# Fitting a minibinder to the polar and aromatic surfaces of NinG

This site on the bacteriophage lambda NinG protein from Treponema posed a problem of mixed chemistry. Lysines, glutamates, histidines and exposed backbone lay alongside tyrosine and tryptophan rings. A binder had to cover the nonpolar surfaces while replacing the hydrogen bonds that the polar groups would otherwise make with water.

The target sequence, possibly a single domain of the protein, was: MRRHKIPIEKVQTAFNNAIKRRDCRCMIKDYEPCYGQLECSHFFTVGSNPALRFYPPNAYTQCSKHHWKHHNVWKYGDNLISYQGWLEEHHKQDLEKMEVLRHRYIKYDDDLKAEIIRLCNADKLDELQKLIEEKLQ

The starting design was an 82-residue minibinder: MTEEEAAERARRRLREEGIPARLREALYNPDSGNYSLIFRADDGRLVEVSVDPDGEVEVAEFPADPEESDELEAFFVALYRQ

Modelled complex:
Amino acid sequence: MRRHKIPIEKVQTAFNNAIKRRDCRCMIKDYEPCYGQLECSHFFTVGSNPALRFYPPNAYTQCSKHHWKHHNVWKYGDNLISYQGWLEEHHKQDLEKMEVLRHRYIKYDDDLKAEIIRLCNADKLDELQKLIEEKLQ
Amino acid sequence: MTEEEAAERARRRLREEGIPARLREALYNPDSGNYSLIFRADDGRLVEVSVDPDGEVEVAEFPADPEESDELEAFFVALYRQ
Repeated sequence: MRRHKIPIEKVQTAFNNAIKRRDCRCMIKDYEPCYGQLECSHFFTVGSNPALRFYPPNAYTQCSKHHWKHHNVWKYGDNLISYQGWLEEHHKQDLEKMEVLRHRYIKYDDDLKAEIIRLCNADKLDELQKLIEEKLQ
Repeated sequence: MTEEEAAERARRRLREEGIPARLREALYNPDSGNYSLIFRADDGRLVEVSVDPDGEVEVAEFPADPEESDELEAFFVALYRQ
């Protein structure tokens, strides 16, 4: 048993960085000019969907410009520059799975937090996805 | 971390790197926990400083063209207002 609590901020930083390393670029770079640094962007918000907070299919890398646009004016739509349209085109099965999973309960205790960090730091996002799916059962 | 704490970390990093600059805008992402801080350097360039939830700082400098920097700054300022 660990003597120290693991801050969720450390888990979030590890997750954000693993997503950025997975993607290496803004998700719509081929469609729209990018500006700003790369950051991790969630499709289903953490506040309403805590089950998907560290679920790799719920996060893609965006430059600062596109991150803002996707959170305000370009989140939904049936085109490839919207977050929804991009997911429908490139990751439709993941999106369908997330609609089922997002309402489930998960508790991020220290053991789970430590394992999430370990998998993120090892760039094992496929294993992280399976871990989260297992915890959401 | 508060916006003020993130801005202080960003200013310290820019001083350490020898980049005299003024903060123009601070943008917070509640999902990732990241702050994006937009600075204008004294030489006219736009500088973005990222402060992650764990307090780690990353600096990016944009092209030196002052007209392009003005357009980019106007775009980033609009982010806060929308």

All structures and effects described here were computed predictions, which real binding may not follow. Each variant carried one substitution in the binder and was compared with the baseline, the best design up to that point.

## The loops facing the target's N-terminal helix

The D54W variant ranked far lower than the starting design. The binder's Asp54 had formed a salt bridge with the target's Lys10, rested against Thr13 and hydrogen-bonded to that threonine through its own backbone. With tryptophan there, the binder could not be placed reliably. Trading a small anion for a large neutral ring ruled out the charge pair and probably crowded the loop.

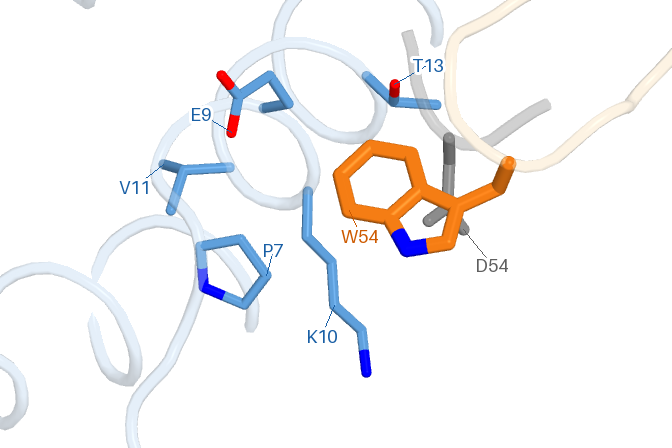
D54W is shown near the target's Glu9, Lys10 and Thr13, with the old side chain in gray, the new one in orange and target residues in blue. In every panel, a dashed line is a polar contact in that particular model; the description keeps to bonds found in a majority of the models.

S32Y was predicted to impair binding severely. The binder's Ser32 had used its backbone to hydrogen-bond to the target's Asn16, and the tyrosine variant had no dependable docked structure. Tyrosine offers the same backbone groups, so the likely difficulty was finding room for its ring.

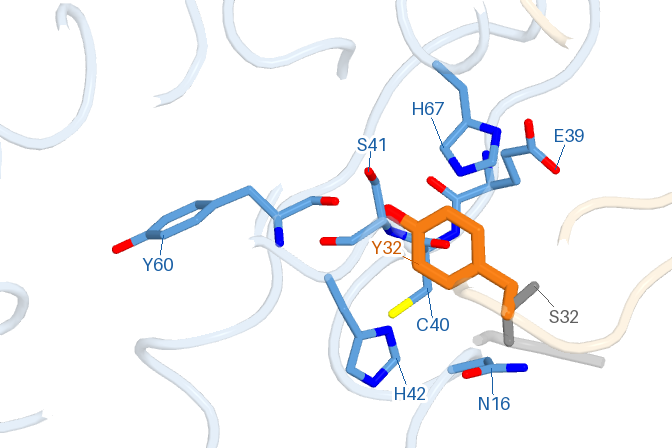
S32Y is overlaid on the earlier design's pose, near the target's Asn16, Cys40, His42 and His67.

## Strand 1 and helix 2

N29D ranked higher and became the baseline. Like the asparagine before it, the binder's Asp29 lay against the target's His67 and hydrogen-bonded to it. The two side chains are nearly identical in shape, but a carboxylate is a stronger hydrogen-bond acceptor and may have suited the histidine better, especially if that ring carried some positive charge. Elsewhere, the binder's Glu48 now sat close to the target's Glu39, bringing two negative charges together.

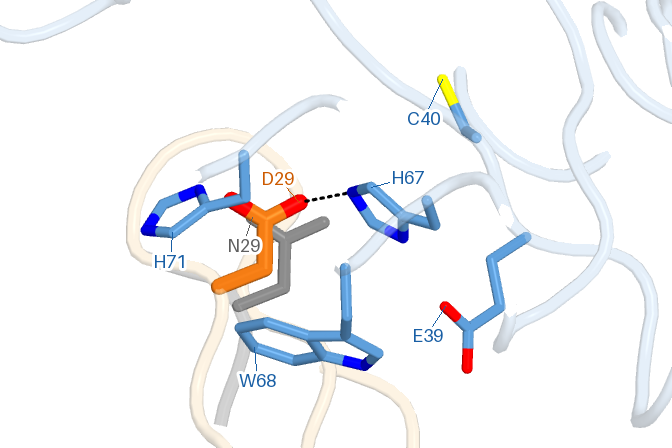
N29D is shown with the target's His67, Trp68 and His71.

Predicted binding was impaired by F76L. The binder's Phe76, on helix 2, had lain against the target's Ser64 and Trp68, whereas the leucine variant could not be docked with confidence. Leucine is also hydrophobic, but perhaps lacked the reach and flat face needed to cover this patch.

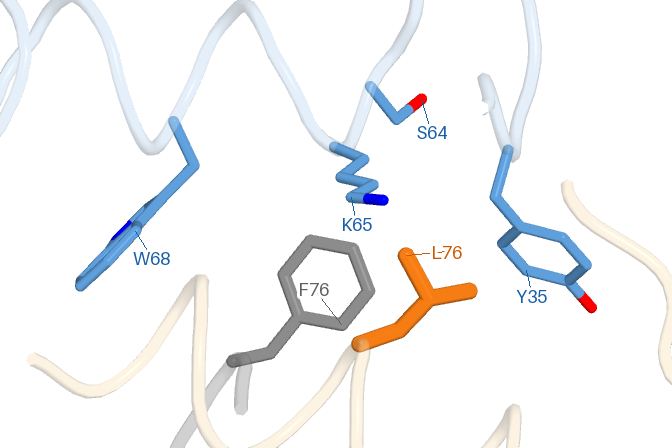
F76L is shown with the target's Tyr35, Ser64, Lys65 and Trp68.

L79F left the ranking essentially unchanged, and leucine stayed in the baseline. The binder's Leu79 had touched the target's Trp68 and Asn72. Phenylalanine kept Asn72 but exchanged Trp68 for Val73, so one hydrophobic contact may simply have compensated for another.

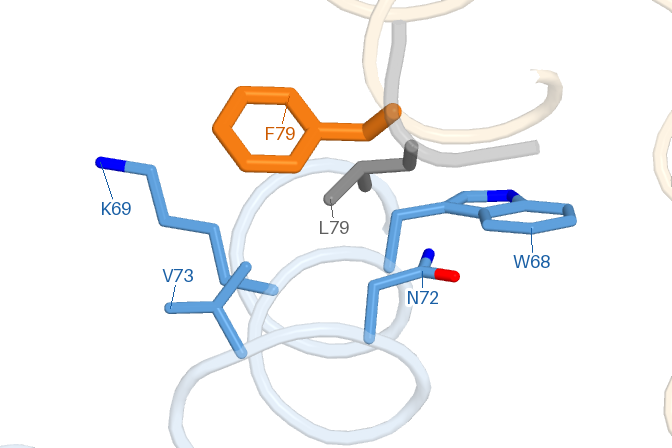
L79F is shown with the target's Trp68, Asn72 and Val73.

With F76A, the design ranked much lower. Alanine removed the ring that had covered the target's Ser64 and Trp68, and the position of the binder became uncertain. The decline from phenylalanine through leucine to alanine suggested that this spot needed a large nonpolar side chain to fill it.

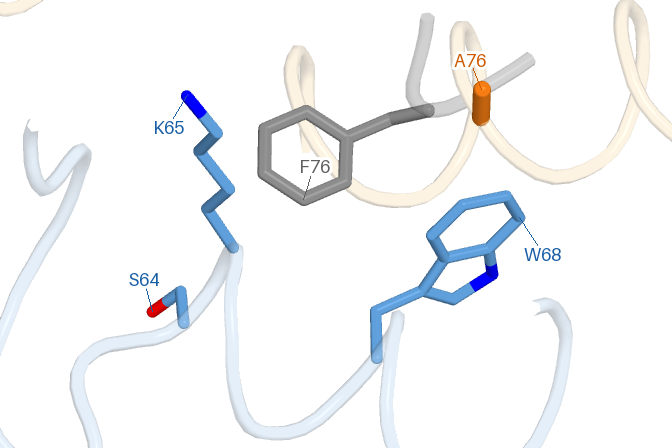
F76A is shown with the target's Ser64, Lys65 and Trp68.

## Strands 3 and 4

E48V was predicted to impair binding sharply. The binder's Glu48 had nestled against the target's Gln37, with hydrogen bonds involving the backbone of each residue, and had also hydrogen-bonded to Ser64. No trustworthy complex emerged with valine. It removed the negative charge near the target's Glu39, but a short nonpolar side chain could not supply the polar contacts, which probably mattered more.

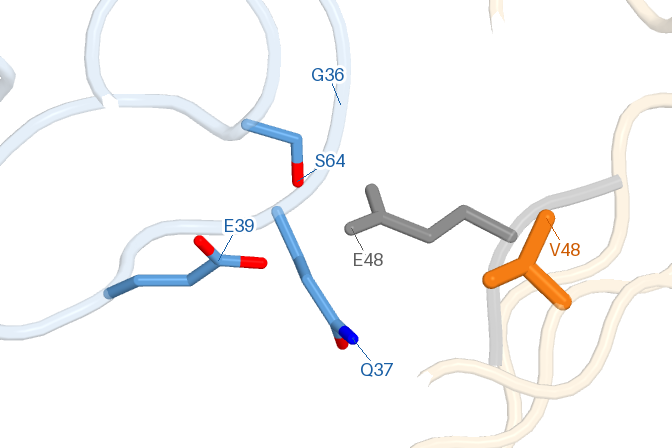
E48V is shown with the target's Gln37, Glu39 and Ser64.

The E61K variant fell far below the baseline in rank. The binder's Glu61, on strand 4, had made no consistent contact with the target, yet the lysine variant had no reliable binding mode. The contacts did not explain this. Reversing the charge might have disturbed the binder itself or reduced its attraction to a target rich in basic residues.

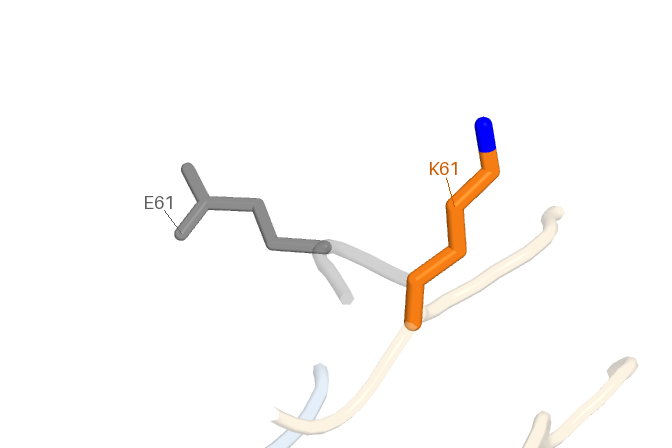
E61K is shown with no target residue near enough to be drawn.

For E58F, the prediction was a large impairment of binding. The binder's Glu58 had hydrogen-bonded to the target's Gln37 through its backbone, and the phenylalanine variant could not be positioned with any certainty. That bond did not require a glutamate side chain, so the cause was unclear. The ring may have upset the strand, or the lost charge may have been useful near the target's Lys20.

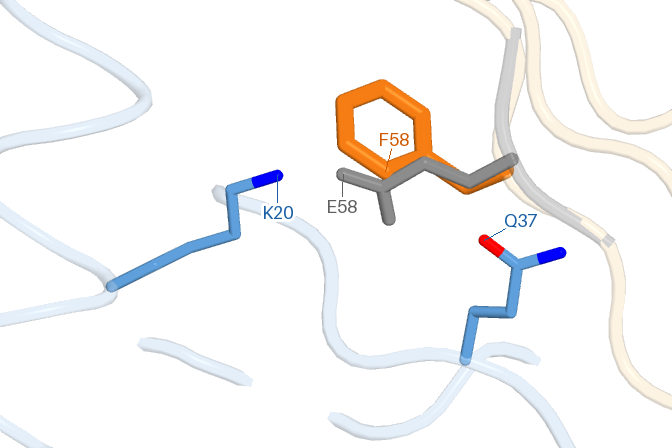
E58F is overlaid on the earlier design's pose, beside the target's Lys20 and Gln37.

## Contacts around Tyr35, His67 and the N-terminal helix of the target

L72D ranked far lower. The binder's Leu72, on helix 2, had rested on the target's Tyr35, and aspartate left the docking unresolved. A carboxylate is costly to strip of water and gains little from an aromatic face, which plausibly made it a poor replacement for leucine.

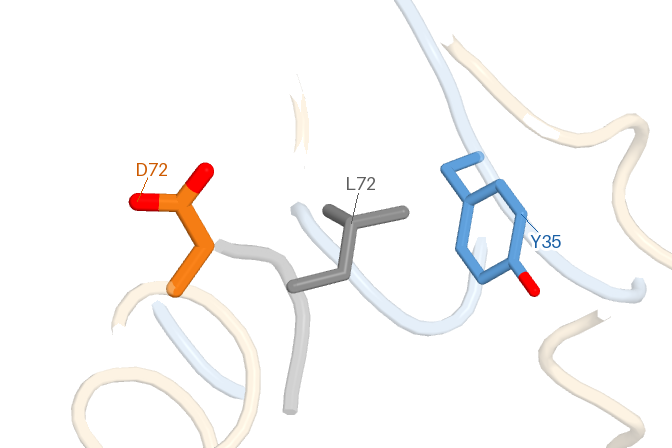
L72D is overlaid on the earlier design's pose, beside the target's Tyr35.

S32T was predicted to impair binding. The binder's Thr32 preserved the backbone hydrogen bond to the target's Asn16 and added close contacts with Asn16 and Cys40. More contact therefore did not mean a better design. Taken with the larger loss for tyrosine, this suggested a tight space in which even an extra methyl group was unwelcome.

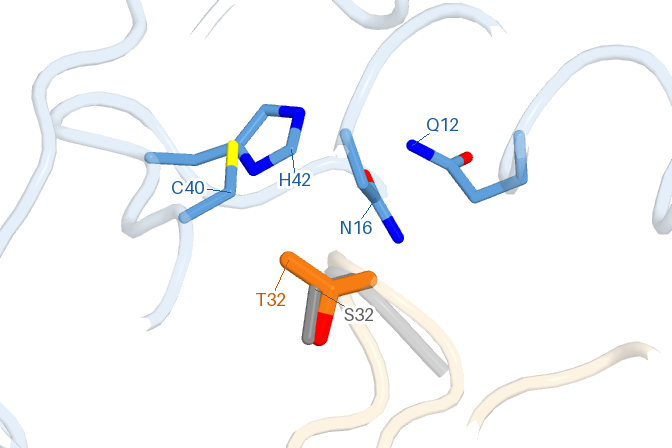
S32T is shown with the target's Gln12, Asn16, Cys40 and His42.

The baseline ranked higher than its D29T variant. The binder's Thr29 still touched the target's His67 and hydrogen-bonded to it, so the contacts alone did not account for the difference. Since both neutral side chains, asparagine and threonine, trailed aspartate, the negative charge was the most likely advantage.

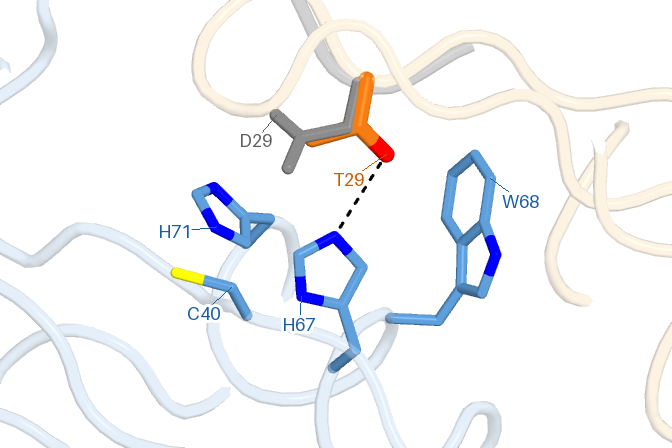
D29T is shown with the target's Cys40, His67, Trp68 and His71.

P53R brought a steep drop in rank. The binder's Pro53 had sat against the target's Glu9 and Gln12. Arginine might in principle have paired with that glutamate, but no convincing complex was obtained. Proline's compact ring restricts the backbone and may have held the loop in shape for the neighboring Asp54 to reach the target's Lys10.

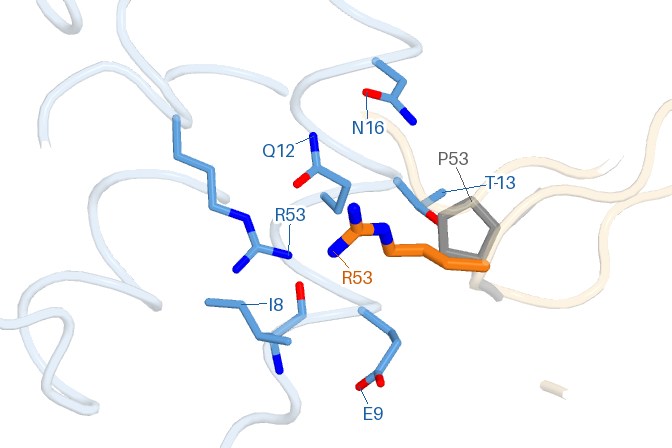
P53R is overlaid on the earlier design's pose, near the target's Glu9, Gln12, Thr13 and Arg53.

## The binder's sheet and its adjoining helix and loop

Y80F ranked about level with the baseline and was not kept. Neither the binder's Tyr80 nor its replacement made a persistent contact with the target in this comparison. The tyrosine hydroxyl appeared to contribute little.

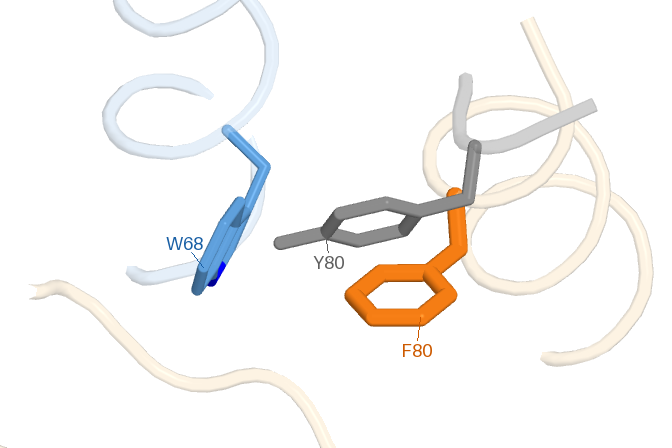
Y80F is shown with the target's Trp68.

E48Q was predicted to improve binding, and it joined N29D in the baseline. The binder's Gln48 still lay against the target's Gln37 and hydrogen-bonded to that residue's backbone and to Ser64. The bond from its own backbone to Gln37 was lost, but so was the like-charge pairing with the target's Glu39. Glutamine probably relieved that repulsion while retaining the length and polarity that valine had lacked.

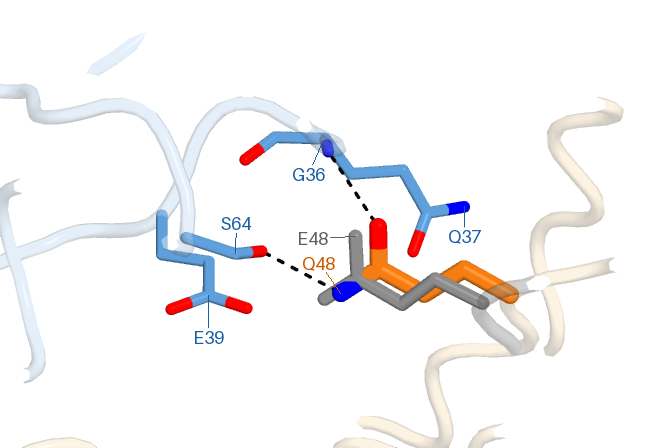
E48Q is shown with the target's Gln37, Glu39 and Ser64.

L27F made no appreciable difference to predicted binding, so leucine was retained. The binder's Leu27, on strand 1, had by then come to lie against the target's Trp68, and phenylalanine did the same. Either hydrophobic side chain seemed adequate for this contact.

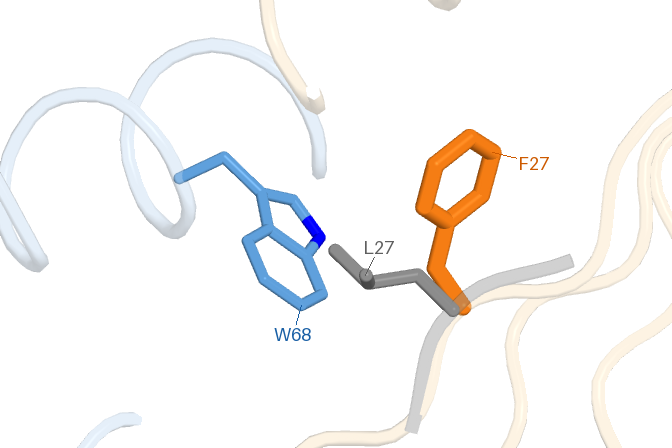
L27F is shown with the target's Trp68.

The A60Y variant ranked higher and was carried forward as the baseline. The binder's Ala60, on strand 4, had reached only the target's Gln37, while tyrosine covered both Gln37 and Gly36. Glycine has no side chain to shield its backbone and offers a surface on which a flat ring can settle. This broader coverage probably accounted for the gain.

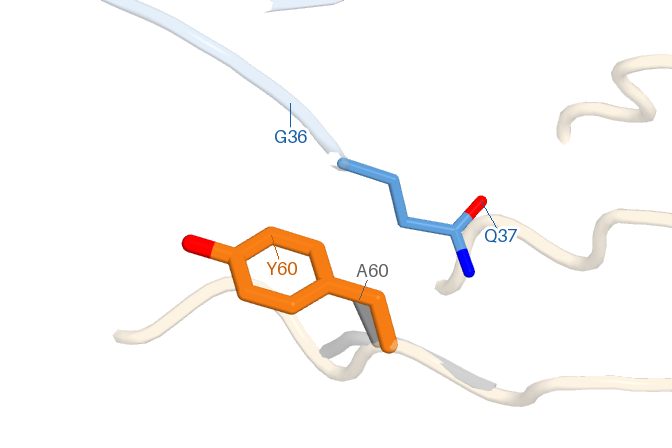
A60Y is shown with the target's Gly36 and Gln37.

Y80L lowered the ranking. In this baseline the binder's Tyr80 touched the target's Trp68, and leucine did not maintain that contact. The binder's Phe76 also lost touch with the target's Tyr35. New contacts joined the binder's Asp29, Gln48 and Phe75 to the target's Trp68, Glu39 and Lys69, respectively, but evidently did not compensate. Since phenylalanine had been tolerated earlier, the aromatic ring seemed to be the useful feature at position 80.

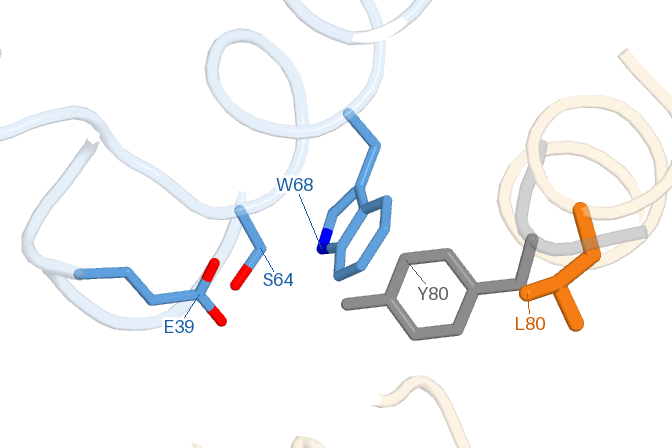
Y80L is shown with the target's Glu39, Ser64 and Trp68.

F62N was predicted to impair binding greatly. The binder's Phe62 had covered the target's Gly36, whereas asparagine touched Tyr35 and hydrogen-bonded to it. Elsewhere the binder's Ser36 gained a hydrogen bond to the target's Glu39, and its Leu46 and Phe75 met the target's Tyr35 and Lys69, while its Asp54 no longer lay against Lys10. The new contacts apparently could not replace a ring over the glycine, although the wider shifts made the cause hard to isolate.

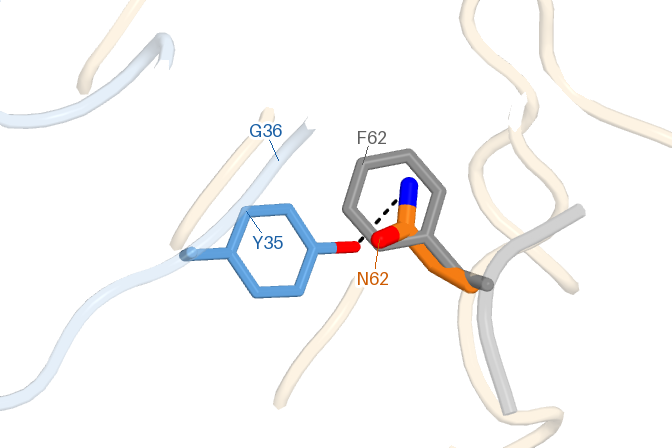
F62N is shown with the target's Tyr35 and Gly36.

## The interface as a whole

The best design combined N29D, E48Q and A60Y. It ranked far higher than the starting design, and its interface was predicted with confidence.

Its sequence was: MTEEEAAERARRRLREEGIPARLREALYDPDSGNYSLIFRADDGRLVQVSVDPDGEVEVYEFPADPEESDELEAFFVALYRQ

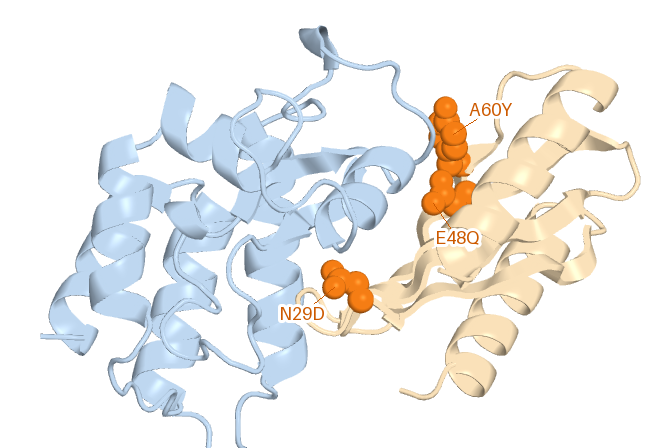
The whole final complex is shown with the target in pale blue, the binder in pale orange and the side chains that differ from the start as orange spheres.

In the polar parts of the site, the predictions favored closely matched size and charge. Aspartate was preferred at binder position 29, where it ended up hydrogen-bonding to the target's His67 and His71. Position 48 called for a long, neutral, polar side chain, able to reach the target's Gln37 and Ser64 without repelling Glu39. Against the target's N-terminal helix, the favored residues were a small Ser32, a rigid Pro53 and an Asp54 paired with the target's Lys10. The binder's Asp31 also met the target's His42, Thr45 and Val46, but was never varied.

Around the target's Tyr35, Gly36 and Trp68, the predictions favored nonpolar coverage: aromatic rings at binder positions 60, 62, 76 and 80, and leucine at 72. Positions 27 and 79 accepted leucine or phenylalanine about equally.

The predictions argued against adding bulk at binder positions 32, 53 and 54, shrinking the rings at 76 and 80, and placing small polar side chains at 62 or 72. They also favored keeping Glu58 and Glu61, for reasons the contacts left unclear. Additional contacts did not by themselves earn a higher rank, and the side chains that fared best appeared to suit both the space and the chemistry opposite them.